User: My target is a cyanobacterial carbonic anhydrase: MIEDIFMPIKRIISGLNDFQQNYFKAHQDLFQRLSRGQTPEILFITCCDSRIAPNLLTQTEPGEIFIIRNIGNIIPPYGTLNSSEGAGIEYAVQALNIKEIIICGHSLCGSIKGLLQLQNLYDQMPLVYDWLKVYGESIRRIIGENYSEYSGEELLSIATQTNVLNQIANLETYPVVRSRLHAGKLHLHAWVYEIETGRILAYDVKQNQFVPLEQEPFPVPDLLAIINPS

My starting design is an 80-residue minibinder: NPEELTEEERKELQEMREFIIFLNLEIAKKYPEGKEIKEEMKRLKKEFLKNLKDPEKKREILEQAAELKERVKELKKEKQ

Structure prediction before any mutation:
Amino acid sequence: MIEDIFMPIKRIISGLNDFQQNYFKAHQDLFQRLSRGQTPEILFITCCDSRIAPNLLTQTEPGEIFIIRNIGNIIPPYGTLNSSEGAGIEYAVQALNIKEIIICGHSLCGSIKGLLQLQNLYDQMPLVYDWLKVYGESIRRIIGENYSEYSGEELLSIATQTNVLNQIANLETYPVVRSRLHAGKLHLHAWVYEIETGRILAYDVKQNQFVPLEQEPFPVPDLLAIINPS
Amino acid sequence: NPEELTEEERKELQEMREFIIFLNLEIAKKYPEGKEIKEEMKRLKKEFLKNLKDPEKKREILEQAAELKERVKELKKEKQ
Repeated sequence: MIEDIFMPIKRIISGLNDFQQNYFKAHQDLFQRLSRGQTPEILFITCCDSRIAPNLLTQTEPGEIFIIRNIGNIIPPYGTLNSSEGAGIEYAVQALNIKEIIICGHSLCGSIKGLLQLQNLYDQMPLVYDWLKVYGESIRRIIGENYSEYSGEELLSIATQTNVLNQIANLETYPVVRSRLHAGKLHLHAWVYEIETGRILAYDVKQNQFVPLEQEPFPVPDLLAIINPS
Repeated sequence: NPEELTEEERKELQEMREFIIFLNLEIAKKYPEGKEIKEEMKRLKKEFLKNLKDPEKKREILEQAAELKERVKELKKEKQ
């Protein structure tokens, strides 16, 4: 009977009632603690894609992860004026003292498809076009210079992985991030969520590739300080 | 400091950065040559950072980076 709802907002309102009657009642101690503040240890950066639900994916409660979402899980480099992402990163690192930053791209990403077909966006989505043109420029250069023989799903996967590593590198332009990395107080993680399988692929610096994530983490060192910065 | 760099210097830094990203995806320890290639990438970055204000040295380093990229592409074809 979900199909009989003419106004999608009614589905959301119904969910609020279920939340009040079930989850909130069952977790009142949690929400009492949350009323006193938040202490997440994880910053989770991912795409706005509706198929990604960070708390559901990681099986975490409200308050456990600080979340930043945008088109393409992009981090503008440090110094970009009025960056919402920059402000969020600074707050998470300075005010919340988070210990881990996850940049999580995903398979079948519409933003990466759009980046690879940028000319198709201008007429219909000029703001998305401008966003991807500016912040996807390095990805398009890497793909164009090195992967011109690739196409289809393989190219999409390569571009998705390239984008995640590019955002790791942009994150490293932030002074507060670099300082905490070098002090050993912060770790970065480069992930791709596979919508098809529910699995995470994590970039393993030792193998120089994204591999299925099991129980052991694969923190990424400072890429700009070269792979072996001793 | 990026804000102190000229436009040409920023482009050179971006090119080196994109080179590093490419190699981090293409070189794996499973190649016999992988360790050597990682060490050469590290050397090129170190020399680039040491010579940020020397246009001639940076050009030489970027040329060597381009050669290493082509070597990696050829290795990848051979292993496939």

Where do they meet?

Expert: The structures and binding effects here are all computed predictions, not experimental findings. The binder's first helix lies across target helices bearing Ser138, Arg141, Ile142, Leu165 and Asn166, and reaches target strand residues Tyr203 and Phe210. Its second helix meets the target's Asn208, and its third meets the target's Glu145 and Asn146.

User: In the first helix, Glu18 forms a salt bridge with target Arg141, hydrogen-bonds to Ser138 and rests against Ile142. Should I prioritize E18K?

Expert: No, predicted binding falls sharply, and no reliable bound arrangement emerges. Lysine probably turns the attraction to target Arg141 into repulsion. The starting design remains the current lead.

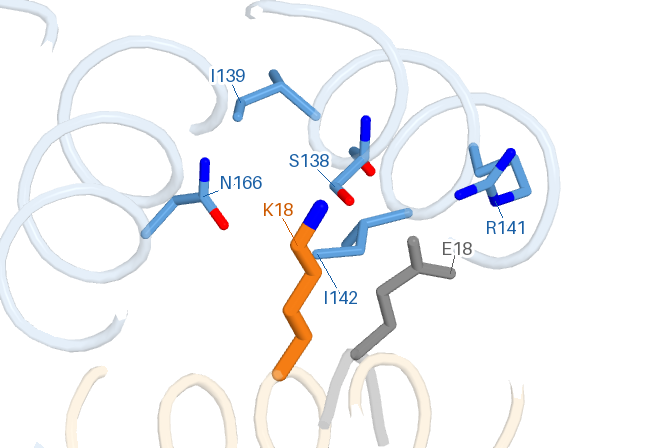
E18K near target Ser138, Arg141 and Ile142, with the old side chain gray, the new one orange and target residues blue. Throughout, dashed lines are the polar contacts of just the one model drawn; the text counts only contacts that most of the models share.

User: Further along, Ile21 touches target Ile142 and Asn166, and Phe22 touches target Asn146 and Tyr147. Is I21F with F22I worse than the current lead?

Expert: Yes, it is predicted to be far worse and cannot be placed with confidence. Phenylalanine may crowd the space that isoleucine fills, though either mutation could be responsible.

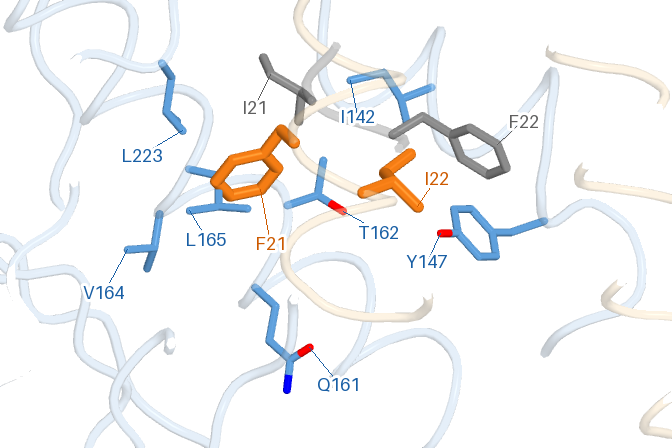
I21F and F22I near target Ile142, Tyr147 and Leu165.

User: Does F22Y alone, changing that same ring against target Asn146 and Tyr147, leave binding unchanged?

Expert: No, modelled binding goes up, making this the current lead. Tyr22 keeps both contacts, and its hydroxyl may suit this partly polar patch. The binder also shifts: its Lys29 reaches target Gln209, while its Glu26 loses a hydrogen bond to target Tyr147.

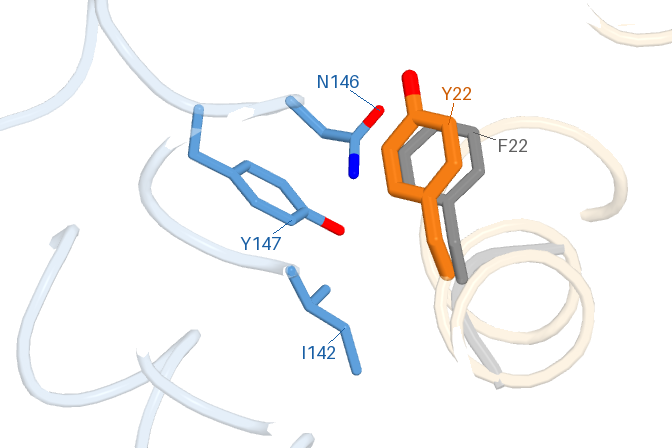
F22Y beside target Ile142, Asn146 and Tyr147.

User: Binder Arg17 hydrogen-bonds to target Asn166 and Asn170, while nearby Phe19 has no lasting target contact. What's the outcome of R17N with F19S?

Expert: A large predicted reduction, with no dependable pose. Asparagine may be too short to reach arginine's partners, and serine may weaken the helix, but this step cannot separate the two effects.

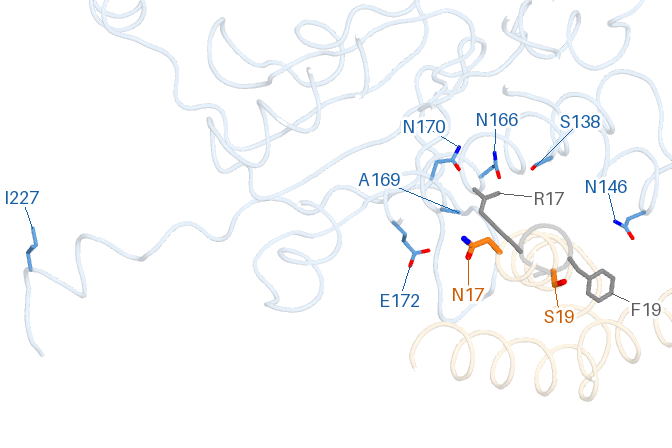
R17N and F19S with target Asn166, Ala169 and Asn170.

User: Binder Ile21 still sits against target Ile142 and Asn166, and Lys30 grazes target Tyr150. Should I prioritize I21E with K30R?

Expert: No, expected binding drops steeply, and the placement is uncertain. Burying a charge against a nonpolar surface seems a likelier cause than the mild change to arginine, though neither is tested alone.

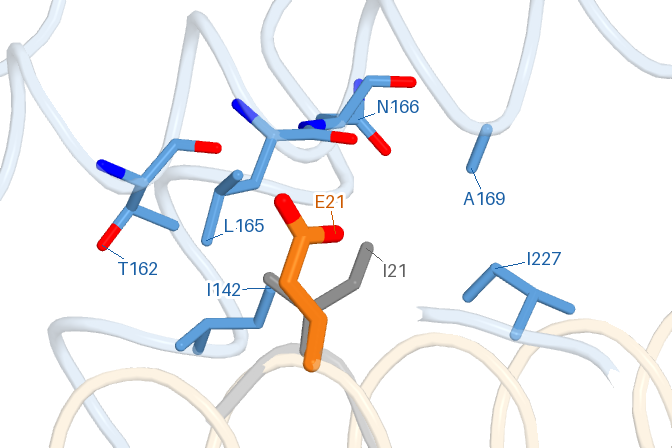
I21E among target Ile142, Thr162, Leu165 and Asn166.

User: Glu15, in the first helix, makes no consistent target contact. Is E15R worse than the current lead?

Expert: No, it is predicted to bind better and is carried forward. Arg15 forms a salt bridge with target Glu145 and lies against target Arg141. The new pairing apparently outweighs having like charges close together. Binder Lys76 also gains a salt bridge to target Glu149.

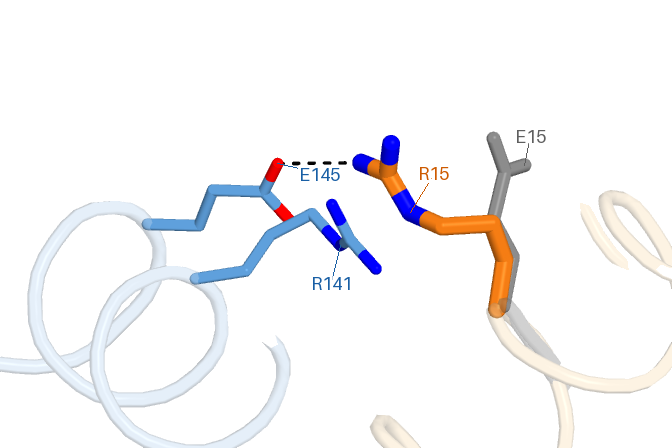
E15R beside target Arg141 and Glu145.

User: Leu68, in the third helix, also lacks a regular partner on the target. Does L68A leave binding unchanged?

Expert: No, computed binding goes far down, leaving no trustworthy pose. Target contacts don't explain this; leucine may help hold the binder's helices together.

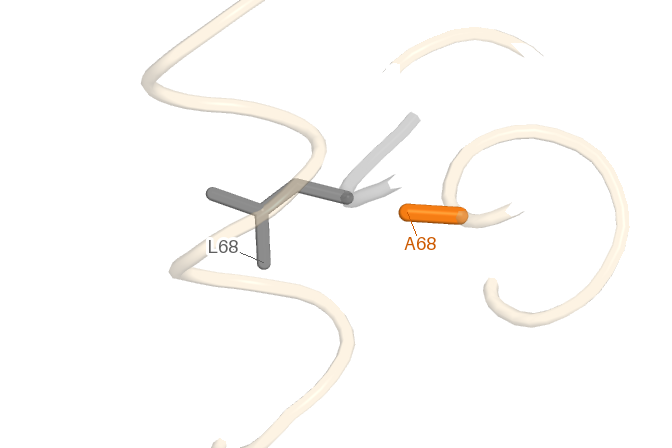
L68A, with no target residue close enough to draw.

User: What's the outcome of E18G, at the glutamate that engages target Ser138, Arg141 and Ile142?

Expert: A large loss in predicted binding, without a convincing complex. Glycine offers no side chain for those interactions and probably loosens the helix too.

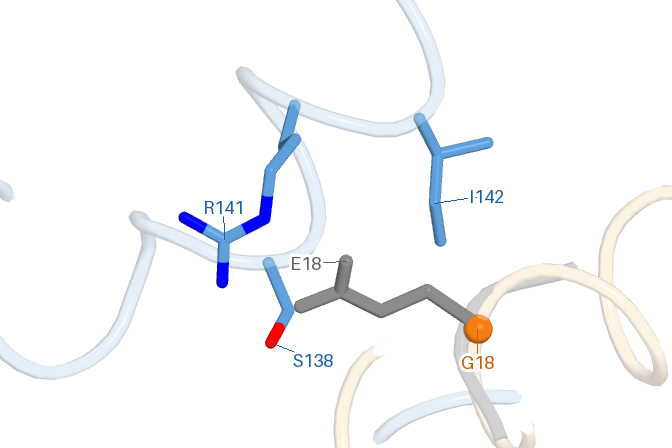
E18G facing target Ser138, Arg141 and Ile142.

User: Binder Lys30 now hydrogen-bonds to target Tyr150, and Lys45, in the second helix, brushes target Ile226. Should I prioritize K30T with K45Y?

Expert: Yes, predicted binding rises, and both join the current lead. Thr30 has no persistent contact, while Tyr45 settles against Leu224 in a target loop. The binder shifts, restoring Glu26's hydrogen bond to target Tyr147 but breaking Arg17's bonds to target Asn166. An aromatic ring plausibly suits that nonpolar loop, although neither mutation can take sole credit.

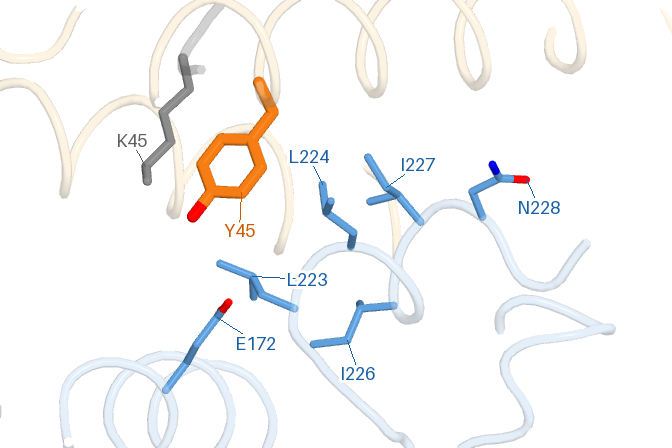
K45Y near target Leu223, Leu224 and Ile226.

User: In the first helix, Asn24 hydrogen-bonds to target Tyr203 and touches Ile226, while Glu26 bonds to and leans on target Tyr147. Is N24Y with E26Y worse than the current lead?

Expert: Yes, much worse in the predictions, with no clear binding position. The bulky rings may disrupt those hydrogen bonds or fail to fit, and either could be the cause.

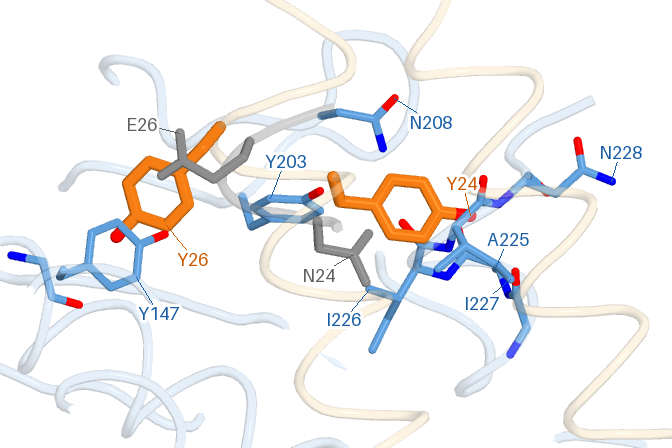
N24Y and E26Y near target Tyr147, Tyr203 and Ile226.

User: Binder Glu18 still pairs with target Arg141, and Glu26 with target Tyr147. Does E18Q with E26Q leave binding unchanged?

Expert: No, modelled binding falls a long way, and the pose is unresolved. Glutamine keeps roughly the same shape without the charge, which suggests that charge matters. Glu18's salt bridge is the natural suspect, but E26Q may contribute.

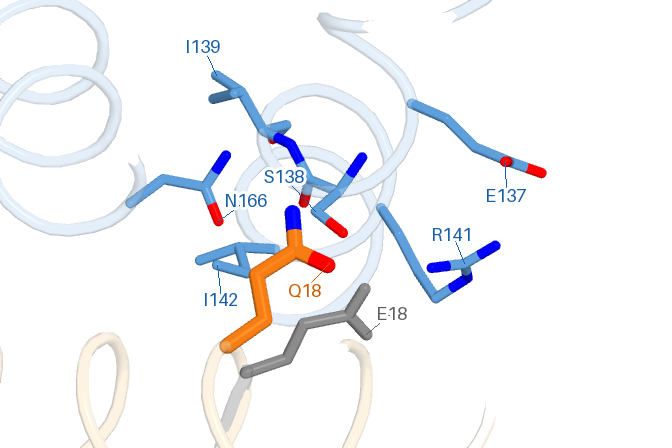
E18Q near target Ser138, Arg141 and Ile142.

User: Binder Glu18 also presses against the target's nonpolar Ile142. What's the outcome of E18F?

Expert: A severe predicted reduction, with no credible placement. Phenylalanine cannot replace the salt bridge or hydrogen bond, and may be too bulky as well.

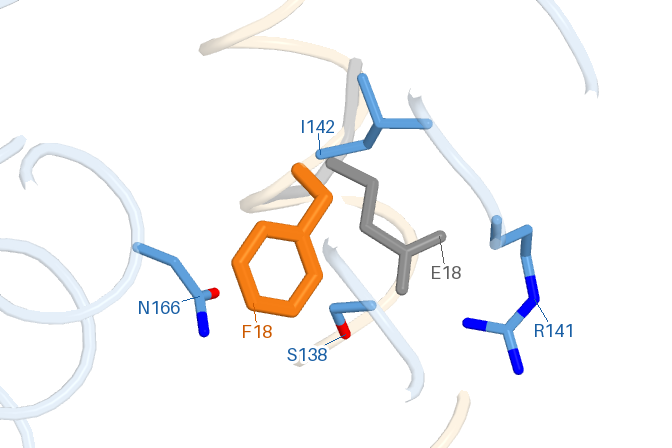
E18F among target Ser138, Arg141, Ile142 and Asn166.

User: Lys46, in the second helix, only skims target Leu224. Should I prioritize K46E?

Expert: No, expected binding falls, though less drastically. Glu46 finds no stable contact, and the binder shifts, losing its Tyr31 hydrogen bond to target Asn208 while gaining contacts elsewhere. These mixed changes don't clearly explain the decline.

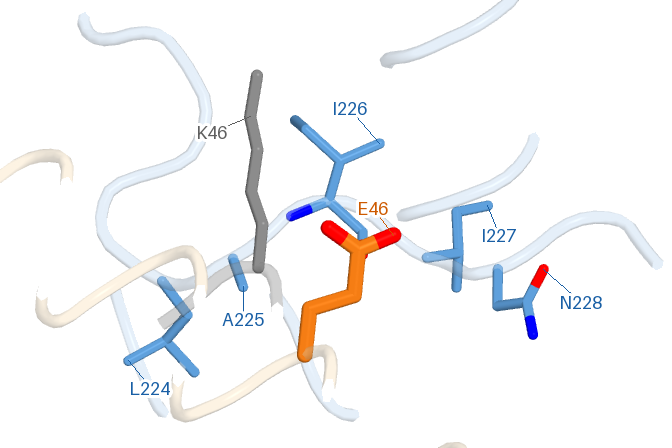
K46E near target Leu224, Ile226 and Ile227.

User: Gln14, in the first helix, hydrogen-bonds to target Ser138 and Asn166. Is Q14L worse than the current lead?

Expert: No, predicted binding is comparable, so Gln14 stays. Leu14 only just reaches target Ser138, but binder Arg17 gains a hydrogen bond to target Asn170, which may offset the loss.

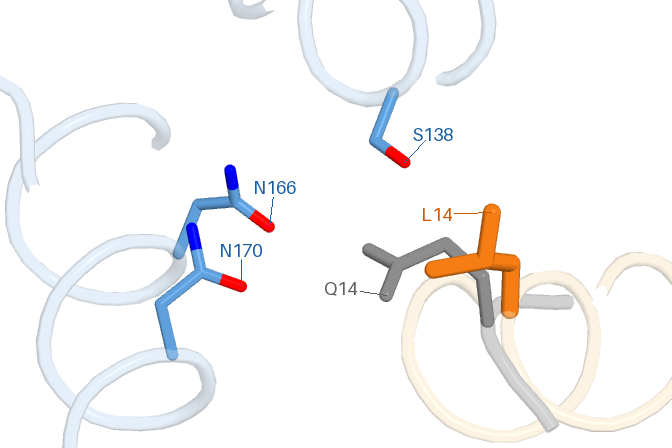
Q14L beside target Ser138, Asn166 and Asn170.

User: Pro2, in the binder's opening loop, has no settled contact, while Asn24 meets target Tyr203 and Ile226. Does P2Y with N24M leave binding unchanged?

Expert: No, computed binding goes up, and this becomes the current lead. Tyr2 lies against target Tyr78 and Thr173. Met24 keeps the backbone hydrogen bond to target Tyr203 and nestles against that ring and Leu165. Binder Glu3 also gains a salt bridge to target Arg178. The wider interface and flexible methionine's nonpolar fit may both help, in unknown shares.

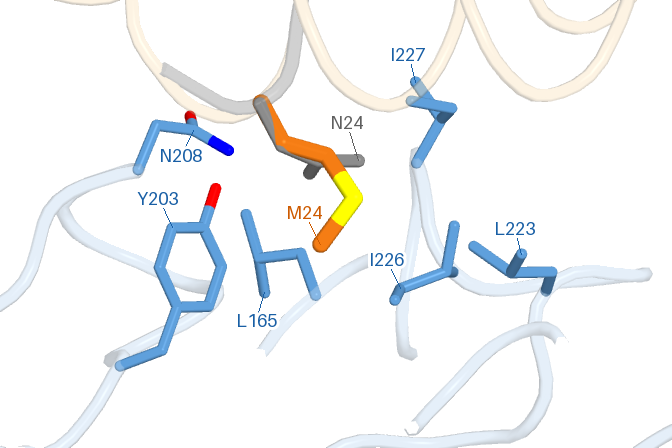
N24M near target Leu165, Tyr203 and Ile226.

User: Binder Glu18 retains its contacts with target Ser138, Arg141 and Ile142, and Lys42, in the second helix, lightly touches target Ile227. What's the outcome of E18V with K42H?

Expert: A large predicted reduction. Val18 touches target Ser138, Ile139, Ile142 and Asn166, and His42 meets target Ile227 and Asn228. However, position 18 loses its salt bridge and hydrogen bond, and the shifted binder releases target Tyr78 and Thr173. Packing apparently cannot replace glutamate's polar interactions, although K42H may share the blame.

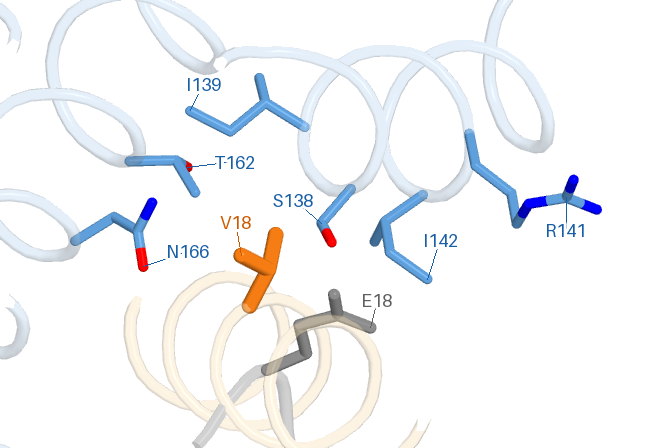
E18V among target Ser138, Ile139, Arg141 and Ile142.

User: Which design comes out best overall?

Expert: The one carrying P2Y, E15R, F22Y, N24M, K30T and K45Y, which has a confidently modelled interface and is predicted to bind far better than the start: NYEELTEEERKELQRMREFIIYLMLEIAKTYPEGKEIKEEMKRLYKEFLKNLKDPEKKREILEQAAELKERVKELKKEKQ

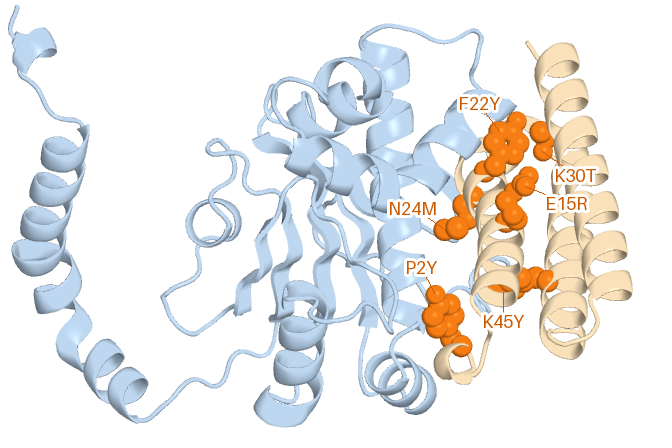
The whole final complex, with the target pale blue, the binder pale orange and side chains that differ from the start as orange spheres.

User: What does this target want from a binder?

Expert: The predictions favor a first helix anchored by glutamate at 18, facing target Ser138 and Arg141. Around it, they favor arginine at 15 for target Glu145, tyrosine at 22 against target Asn146 and Tyr147, and nonpolar Ile21, Met24 and Leu25 around target Leu165. Position 14 tolerates leucine.

At the edges, binder Tyr2 reaches target Tyr78 and binder Tyr45 covers target Leu223 and Leu224, though these, like Met24, are supported only by paired mutations. Binder Lys69 and Lys73 hold target Glu145 and Asn146 but are never varied.

The predictions argue against replacing binder Glu18, trimming Leu68 to alanine or putting glutamate at 46. Less certainly, since the evidence comes from pairs, they disfavor bulk or charge at 21, a shorter side chain at 17, and aromatic rings at 24 and 26.